The starting design is an 85-residue minibinder that lays its fourth, fifth and sixth strands across helices and loops of its target, cytochrome c from a Deltaproteobacteria bacterium. All structures and binding effects described here are computed, and none is measured.

The target sequence: MRRVLPLVLVAACNTSTGAGSSVDGADLYAKFCAPCHGVAGKPDATMIARLGVRDLTSPELRARITPALIDYQIRAGSQNKLMPSFAGAFTDEQIKAIAEYVASPKFLAR

The starting binder: MVRFDKKTKTLYVKGEAKDENGKIIKFDVSFKNDNPPPDLNDDDISFKAHALKNSKGEDVVVIFIFFKNPDGSFTSIPKIVKVKQ

Structure prediction before any mutation:
């Protein structure tokens, strides 16, 4: 009887399923990057073969990846222009959030 | 609505996107597509679009266009459109 918490409380928090995030790198990636790069960073084989979409999980890339590298790529787009520049669409904060997420180890641990 | 004109290699896309506040942004745009999947029919094309406000406060729509390939796989290309204000 002793830990009769007036929990009241807080049990209601268990009903929350939303994270309520406005600038969330994972959510931005899922919405704006995953359609081409894949949910886990590995594109469909046809996206690689036909469109040359980069595999974001490749060991070569992961060995040299930094947030700055990804930030630059998002702003510049690809050489063949199939990935457009997102500099005119995303804010600096959104680009930073995506870049930090993609460069992070948790991107691979999904 | 989506339609591909094989003669001009032009993709026409008309639709709506929601921004983060639920505001509906309408668009009616076209793009050149010089390398379409072979034997593309309009029924093989779909899209999904999202609206954003850029750092200048302008409405921007990011459109992902999906093509069903003859083997049943899909490819996607992104397009970014600034909406007139």
């Amino acid at each position: 009887m002793r830990r009769v918490l007036p929990l009241v409380l807080v049990a209601a928090c268990n009903t929350s399923t939303g994270a309520g995030s406005s600038v969330d790198g994972a959510d931005l990636y899922a919405k704006f990057c995953a359609p081409c790069h894949g949910v886990a960073g590995k594109p469909d084989a046809t996206m690689i073969a036909r469109l040359g979409v980069r595999d974001l999980t490749s060991p070569e890339l992961r060995a040299r990846i930094t947030p700055a590298l990804i930030d630059y790529q998002i702003r510049a787009g690809s050489q063949n222009k199939l990935m457009p520049s997102f500099a005119g669409a995303f804010t600096d904060e959104q680009i930073k959030a995506i870049a930090e997420y993609v460069a992070s180890p948790k991107f691979l641990a999904r | 609505m989506v339609r591909f004109d094989k003669k001009t290699k032009t993709l026409y896309v008309k639709g709506e996107a929601k921004d983060e506040n639920g505001k509906i942004i309408k668009f009616d745009v076209s793009f050149k597509n010089d390398n379409p999947p072979p034997d593309l029919n309009d029924d093989d094309i779909s899209f999904k679009a999202h609206a954003l406000k850029n750092s200048k406060g302008e409405d921007v729509v990011v459109i992902f266009i999906f093509f069903k390939n003859p083997d049943g796989s899909f490819t996607s290309i992104p397009k970014i459109v600034k909406v007139k204000q």

On the binder's fourth strand, His50 rests against the target's Lys31 and Phe32, Leu52 meets the target's Phe32, Ala89 and Phe90, and Asn54 hydrogen-bonds to the backbone of target Gly88. On the fifth, Val60, Val62, Phe64 and Phe66 together cover the target's Ala89, Phe32, Pro35 and Cys36. On the sixth, Phe74 and Thr75 hold target Thr46, Pro78 touches the target's Cys36 and Pro84, and Ile80 lies on the target's Pro84, Phe86 and Ala89.

Does P78A weaken the interaction between binder and target? No, the predicted interaction is essentially unaffected. Alanine keeps proline's contact with target Pro84 but loses target Cys36. New hydrogen bonds elsewhere, to the target's Arg50 and Pro35 backbone, may offset that loss. The starting design remains the best design so far.

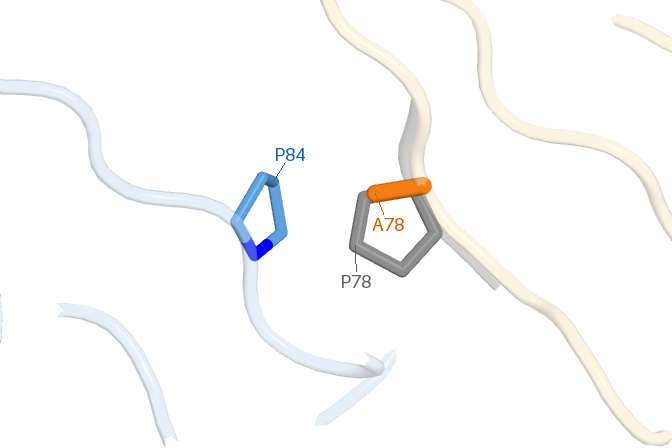
P78A beside target Pro84, with the old binder laid onto the new pose, the old side chain gray, the new one orange and the target blue. Here and below, any dashes link polar atoms that lie close in one sampled model; some don't hold up in repeat predictions, and the text doesn't count them.

Before L52Q/F64M goes on the order sheet, does it hurt binding? Yes, predicted binding suffers badly, and the variant cannot be placed reliably on the target. Binder Leu52 and Phe64 both press on target Phe32. A polar amide at one position and a flexible chain at the other plausibly suit that greasy surface poorly, though their effects cannot be separated.

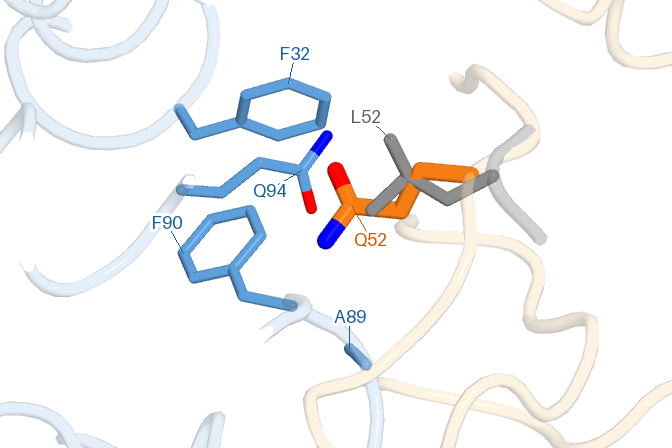
L52Q laid onto the earlier pose, with target Phe32, Ala89, Phe90 and Gln94.

Is F64E something we would regret ordering? Probably; predicted binding gets far worse, with no dependable pose. The binder's original ring lies against the target's Phe32, Pro35 and Cys36. Glutamate would bring a charge into that nonpolar patch, where it likely pays to shed water and gets little in return.

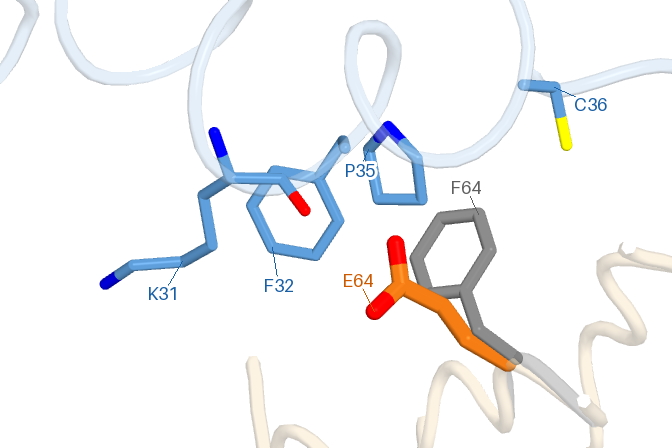
F64E laid onto the earlier pose, with target Lys31, Phe32, Pro35 and Cys36.

Does S76A leave binding increased, decreased or unchanged? About unchanged, by prediction. On the binder's sixth strand, Ser76 only grazes the target's Pro35, Cys36, Met47 and Leu51. Alanine settles against target Met47, but this small nonpolar contact apparently adds too little to matter, and the replacement is not kept.

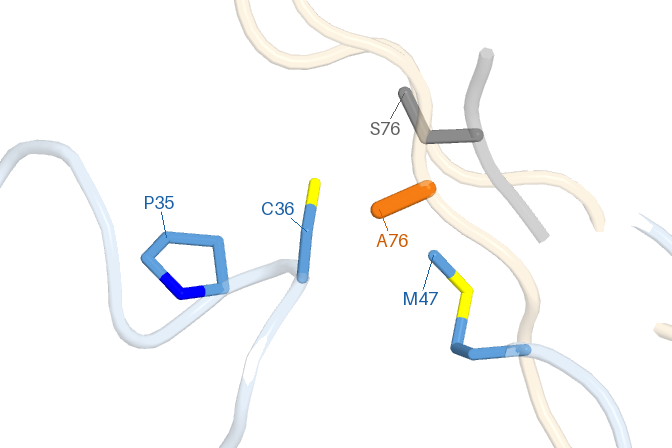
S76A with target Pro35, Cys36 and Met47.

Is the L52M/V62S/I80L variant a stronger binder? No, it is predicted to be far weaker and finds no convincing placement. Binder Leu52 and Val62 originally share target Phe32, while Ile80 covers the loop around target Phe86. Serine removes nonpolar surface and the other replacements reshape it, so any of them could spoil the fit.

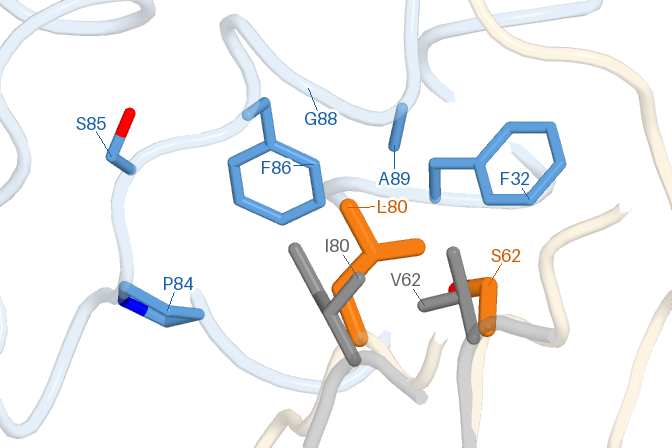
I80L and V62S laid onto the earlier pose, near target Phe32, Pro84, Phe86 and Ala89.

Does S73T/I80G weaken the interaction? Yes, the modelled interaction weakens greatly, and the pose becomes uncertain. Binder Ser73 merely brushes target Thr46, whereas Ile80 spans the target's Pro84, Phe86 and Ala89. Glycine removes that side chain and tends to loosen a strand, making it the likelier cause, although it is not tested alone.

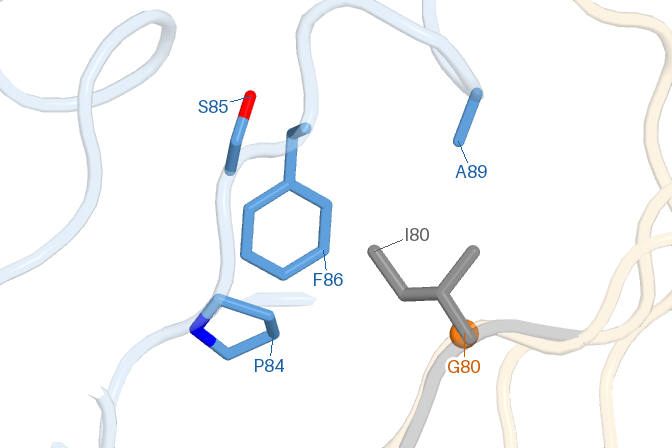
I80G laid onto the earlier pose, with target Pro84, Ser85, Phe86 and Ala89.

Before we order L52F/F66Y, does it hurt binding? No, it is predicted to be essentially neutral. Binder Phe52 keeps leucine's partners and also reaches the target's Ala19 and Gly20, while Tyr66 eases away from target Pro35. A hydrogen bond to the backbone of target Arg50 appears and one to target Thr46 disappears. Gains and losses may cancel, and the starting design stays.

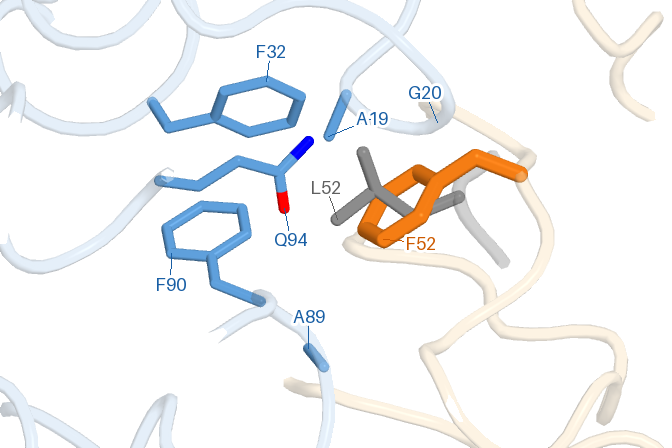
L52F with target Ala19, Gly20, Phe32, Ala89 and Phe90.

Would we regret ordering L11F/N35Q/S76V? No, it improves predicted binding. Binder Val76 sits against the target's Pro35, Cys36 and Met47, which serine only skimmed, and binder Gln35 reaches from a loop to target Leu51. Position 11 has no steady target contact before or after.

Valine suits both a strand and a nonpolar patch, but the credit cannot be assigned to it alone. The neighbors shift too: binder Asn69 meets target Arg50, Ser73 takes over from Phe74 and Thr75 in holding target Thr46, and Phe66 lets go of target Pro35. This variant becomes the best design so far.

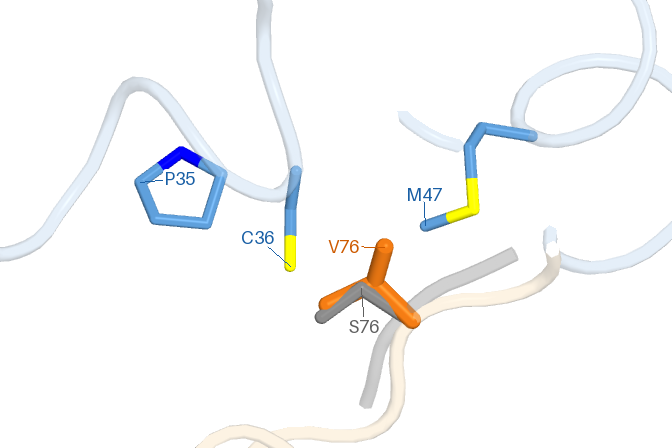
S76V with target Pro35, Cys36 and Met47.

With S55Y/N69E/T75Y added, is binding increased, decreased or unchanged? Sharply decreased in the prediction, with no trustworthy pose. Beforehand, binder Asn69 hydrogen-bonds to target Arg50, Thr75 rests on target Leu51, and Ser55 hardly reaches target Thr91. Glutamate looks a natural partner for arginine, but it may sit badly, or the bulky tyrosines may crowd the interface.

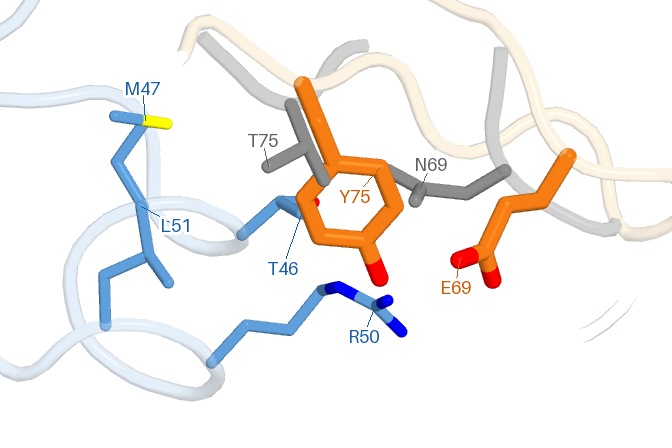
T75Y and N69E laid onto the earlier pose, with target Thr46, Met47, Arg50 and Leu51.

Is the E20P/F74Y variant a stronger binder? No, it is expected to bind about as well, and it is set aside. Proline loses the binder loop's faint contact with target Gln94, and tyrosine, like phenylalanine, only skims the target's Thr46 and Met47. Neither side chain seems to bear much of the load.

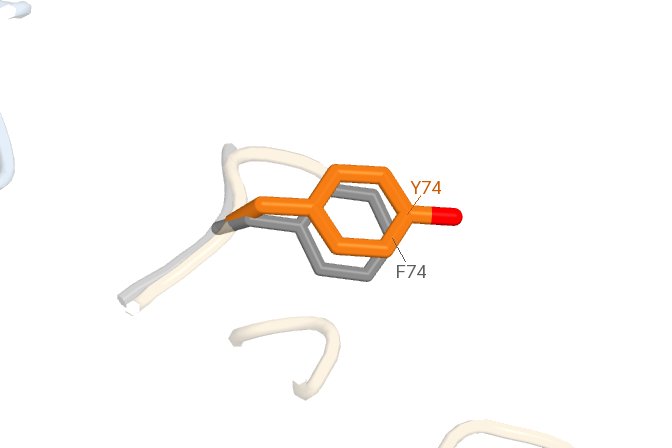
F74Y, with no target residue close enough to be drawn.

Does K53R weaken the interaction? No, the predicted interaction tightens. On the binder's fourth strand, lysine lightly touches the target's Ala89 and Thr91, and arginine makes only a glancing contact with the latter. Binder Asn69 even loses its hydrogen bond to target Arg50, so the contacts do not explain the gain. K53R joins the best design so far.

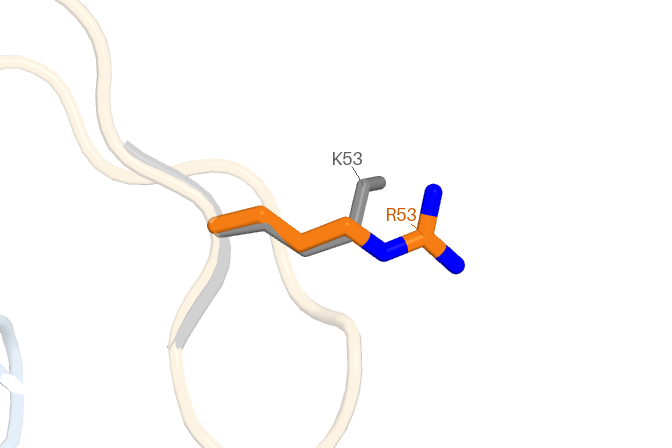
K53R, with no target residue near enough to show.

Before N33S/P78I goes on the order sheet, does it hurt binding? No, it is predicted to help. Binder Ile78 keeps target Pro84 and trades target Cys36 for Phe86, while position 33 stays without a steady contact. Elsewhere, binder Gln35 gains target Leu82 and Phe64 loses target Cys36. Since alanine at 78 changes little, the reach of a larger hydrophobic side chain is a reasonable explanation, though N33S may contribute. Both replacements are carried forward.

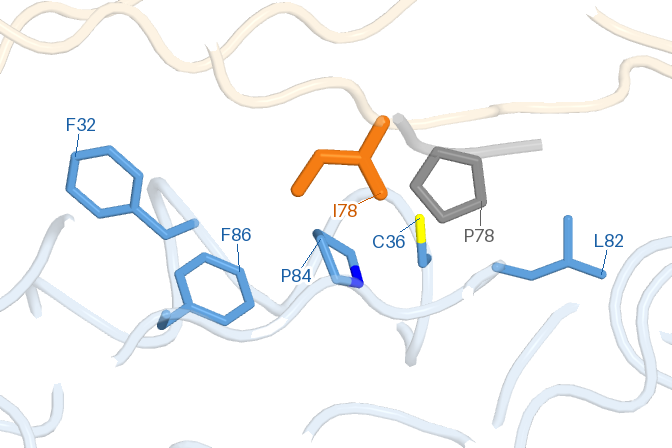
P78I with target Phe32, Cys36, Leu82, Pro84 and Phe86.

Is F64M/P70G an order we would regret? Probably; computed binding gets worse. Methionine keeps target Pro35 but loses target Phe32, suggesting that a flexible chain cannot replace contact between aromatic rings. Glycine also gives up proline's slight touch on target Arg50 and may slacken the binder's loop.

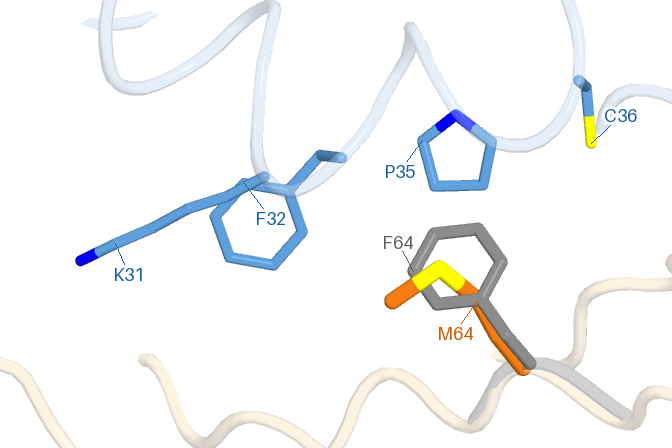
F64M with target Lys31, Phe32, Pro35 and Cys36.

Does R53H/I77A increase binding, decrease it or leave it unchanged? It decreases predicted binding. Histidine, like arginine, stays at the fringe of the target's Ala89 and Thr91, and alanine loses isoleucine's marginal contact with target Leu51. Such small changes explain little, although the variant does remove the arginine that the earlier prediction favors.

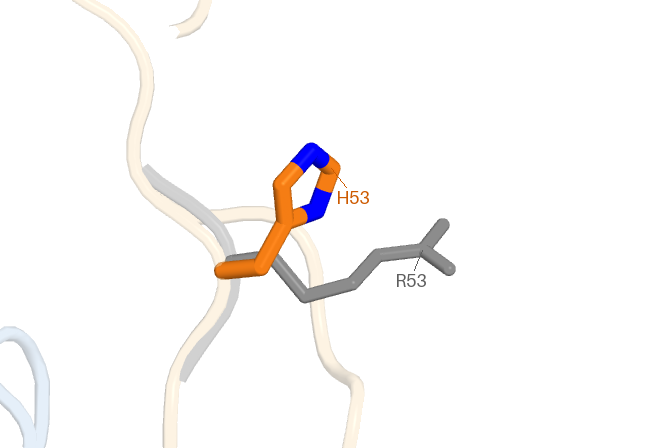
R53H, with no target residue close enough to appear.

Is the K48L variant a stronger binder? No, it is modelled as a weaker one. Neither lysine nor leucine at this fourth-strand position contacts the target steadily. Elsewhere, binder Asp71 gains a salt bridge with target Arg50 while binder Gln35 loses target Leu82. The effect may be indirect, and the contacts leave its cause open.

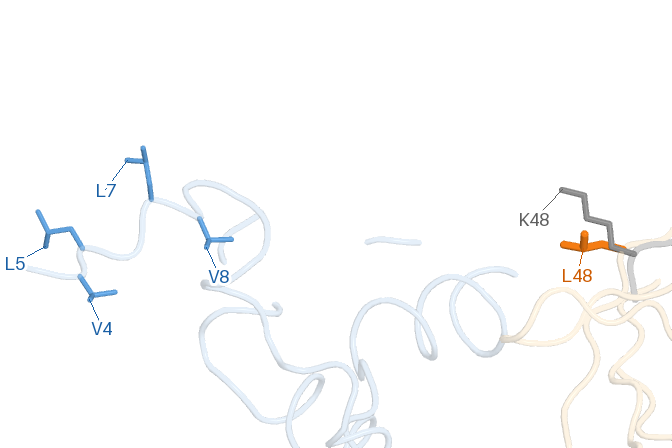
K48L with target Val4, Leu5, Leu7 and Val8.

Does S55V/F64D/F74R weaken the interaction? Yes, the prediction has it weakening severely. Binder Val55 gains a firmer contact with target Thr91, and Arg74 remains as peripheral to the target's Thr46 and Met47 as phenylalanine. Binder Asp64 keeps target Pro35 but loses Phe32. Given the glutamate result, a charge in place of the ring at 64 is the leading suspect.

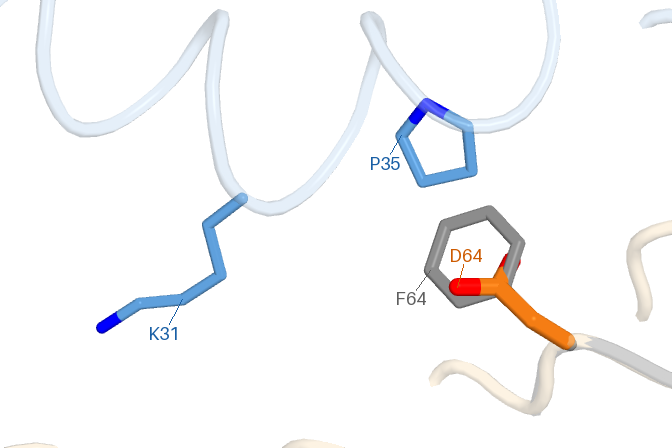
F64D with target Lys31 and Pro35, the old binder laid onto the new pose.

Before we order Q35F/K48N/I80V, does it hurt binding? Yes, predicted binding suffers. Binder Phe35 holds target Leu51 but not Leu82, and the shorter Val80 holds the target's Pro84 and Phe86 but not Ala89. Binder Val76 also slips off target Pro35. Thinner packing could account for the result, as could replacing binder Lys48 again, though that position still has no steady contact.

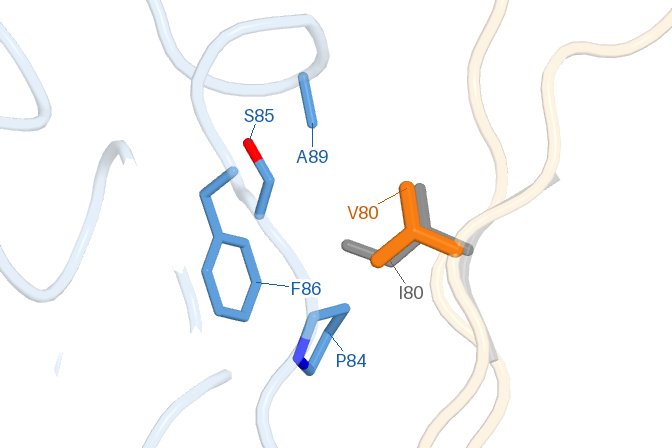
I80V with target Pro84, Ser85, Phe86 and Ala89.

Would we regret ordering L52I/F64L? Probably; binding is expected to get worse. Binder Ile52 retains the target's Phe32, Ala89 and Phe90, but Leu64 keeps only target Pro35 and loses Phe32. This echoes methionine and suggests that being hydrophobic is not enough at 64, although neither replacement is tried alone.

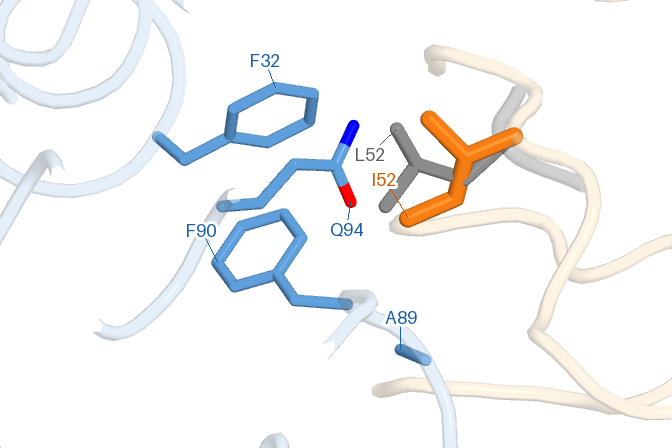
L52I with target Phe32, Ala89, Phe90 and Gln94.

The best design overall carries L11F/N33S/N35Q/K53R/S76V/P78I. Its predicted binding is far better than that of the start, and its interface is modelled with confidence.

The final binder: MVRFDKKTKTFYVKGEAKDENGKIIKFDVSFKSDQPPPDLNDDDISFKAHALRNSKGEDVVVIFIFFKNPDGSFTVIIKIVKVKQ

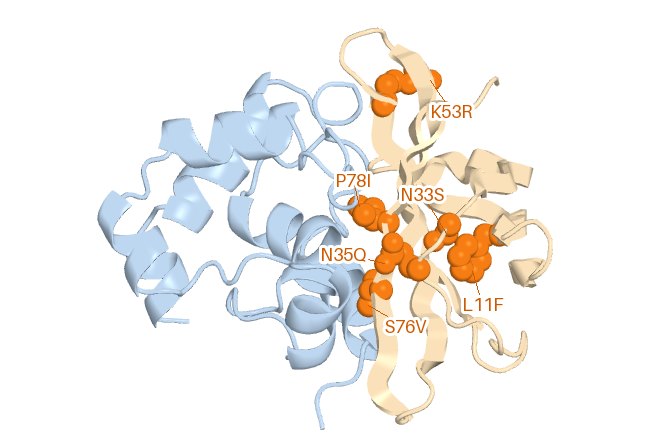
The whole final complex, with the target pale blue, the binder pale orange and the side chains that differ from the start as orange spheres.

What, then, does this target want from a binder? The predictions favor a hydrophobic strand face over the target's Phe32 and Pro35 and its loop from Pro84 to Phe90. On the binder, that means an aromatic Phe64, a large nonpolar residue at 52, where leucine serves and phenylalanine seems tolerated, and valines at 60 and 62. Branched side chains continue the surface, with Val76 against the target's Pro35, Cys36 and Met47, and Ile78 and Ile80 on the target's Pro84 and Phe86.

Around this center, the favored binder keeps His50 beside target Lys31, Gln35 on the target's Leu51 and Leu82, and hydrogen bonds from Asn54 to target Gly88 and from Ser73 to target Thr46. The support for binder Gln35, Val76 and Ile78 comes from combined replacements, while Arg53 and Lys48 are each favored individually, for reasons the contacts do not reveal. The predictions argue most directly against a negative charge at binder position 64. They also disfavor variants that remove its ring, put polar residues at 52 or 62, or shorten Ile80.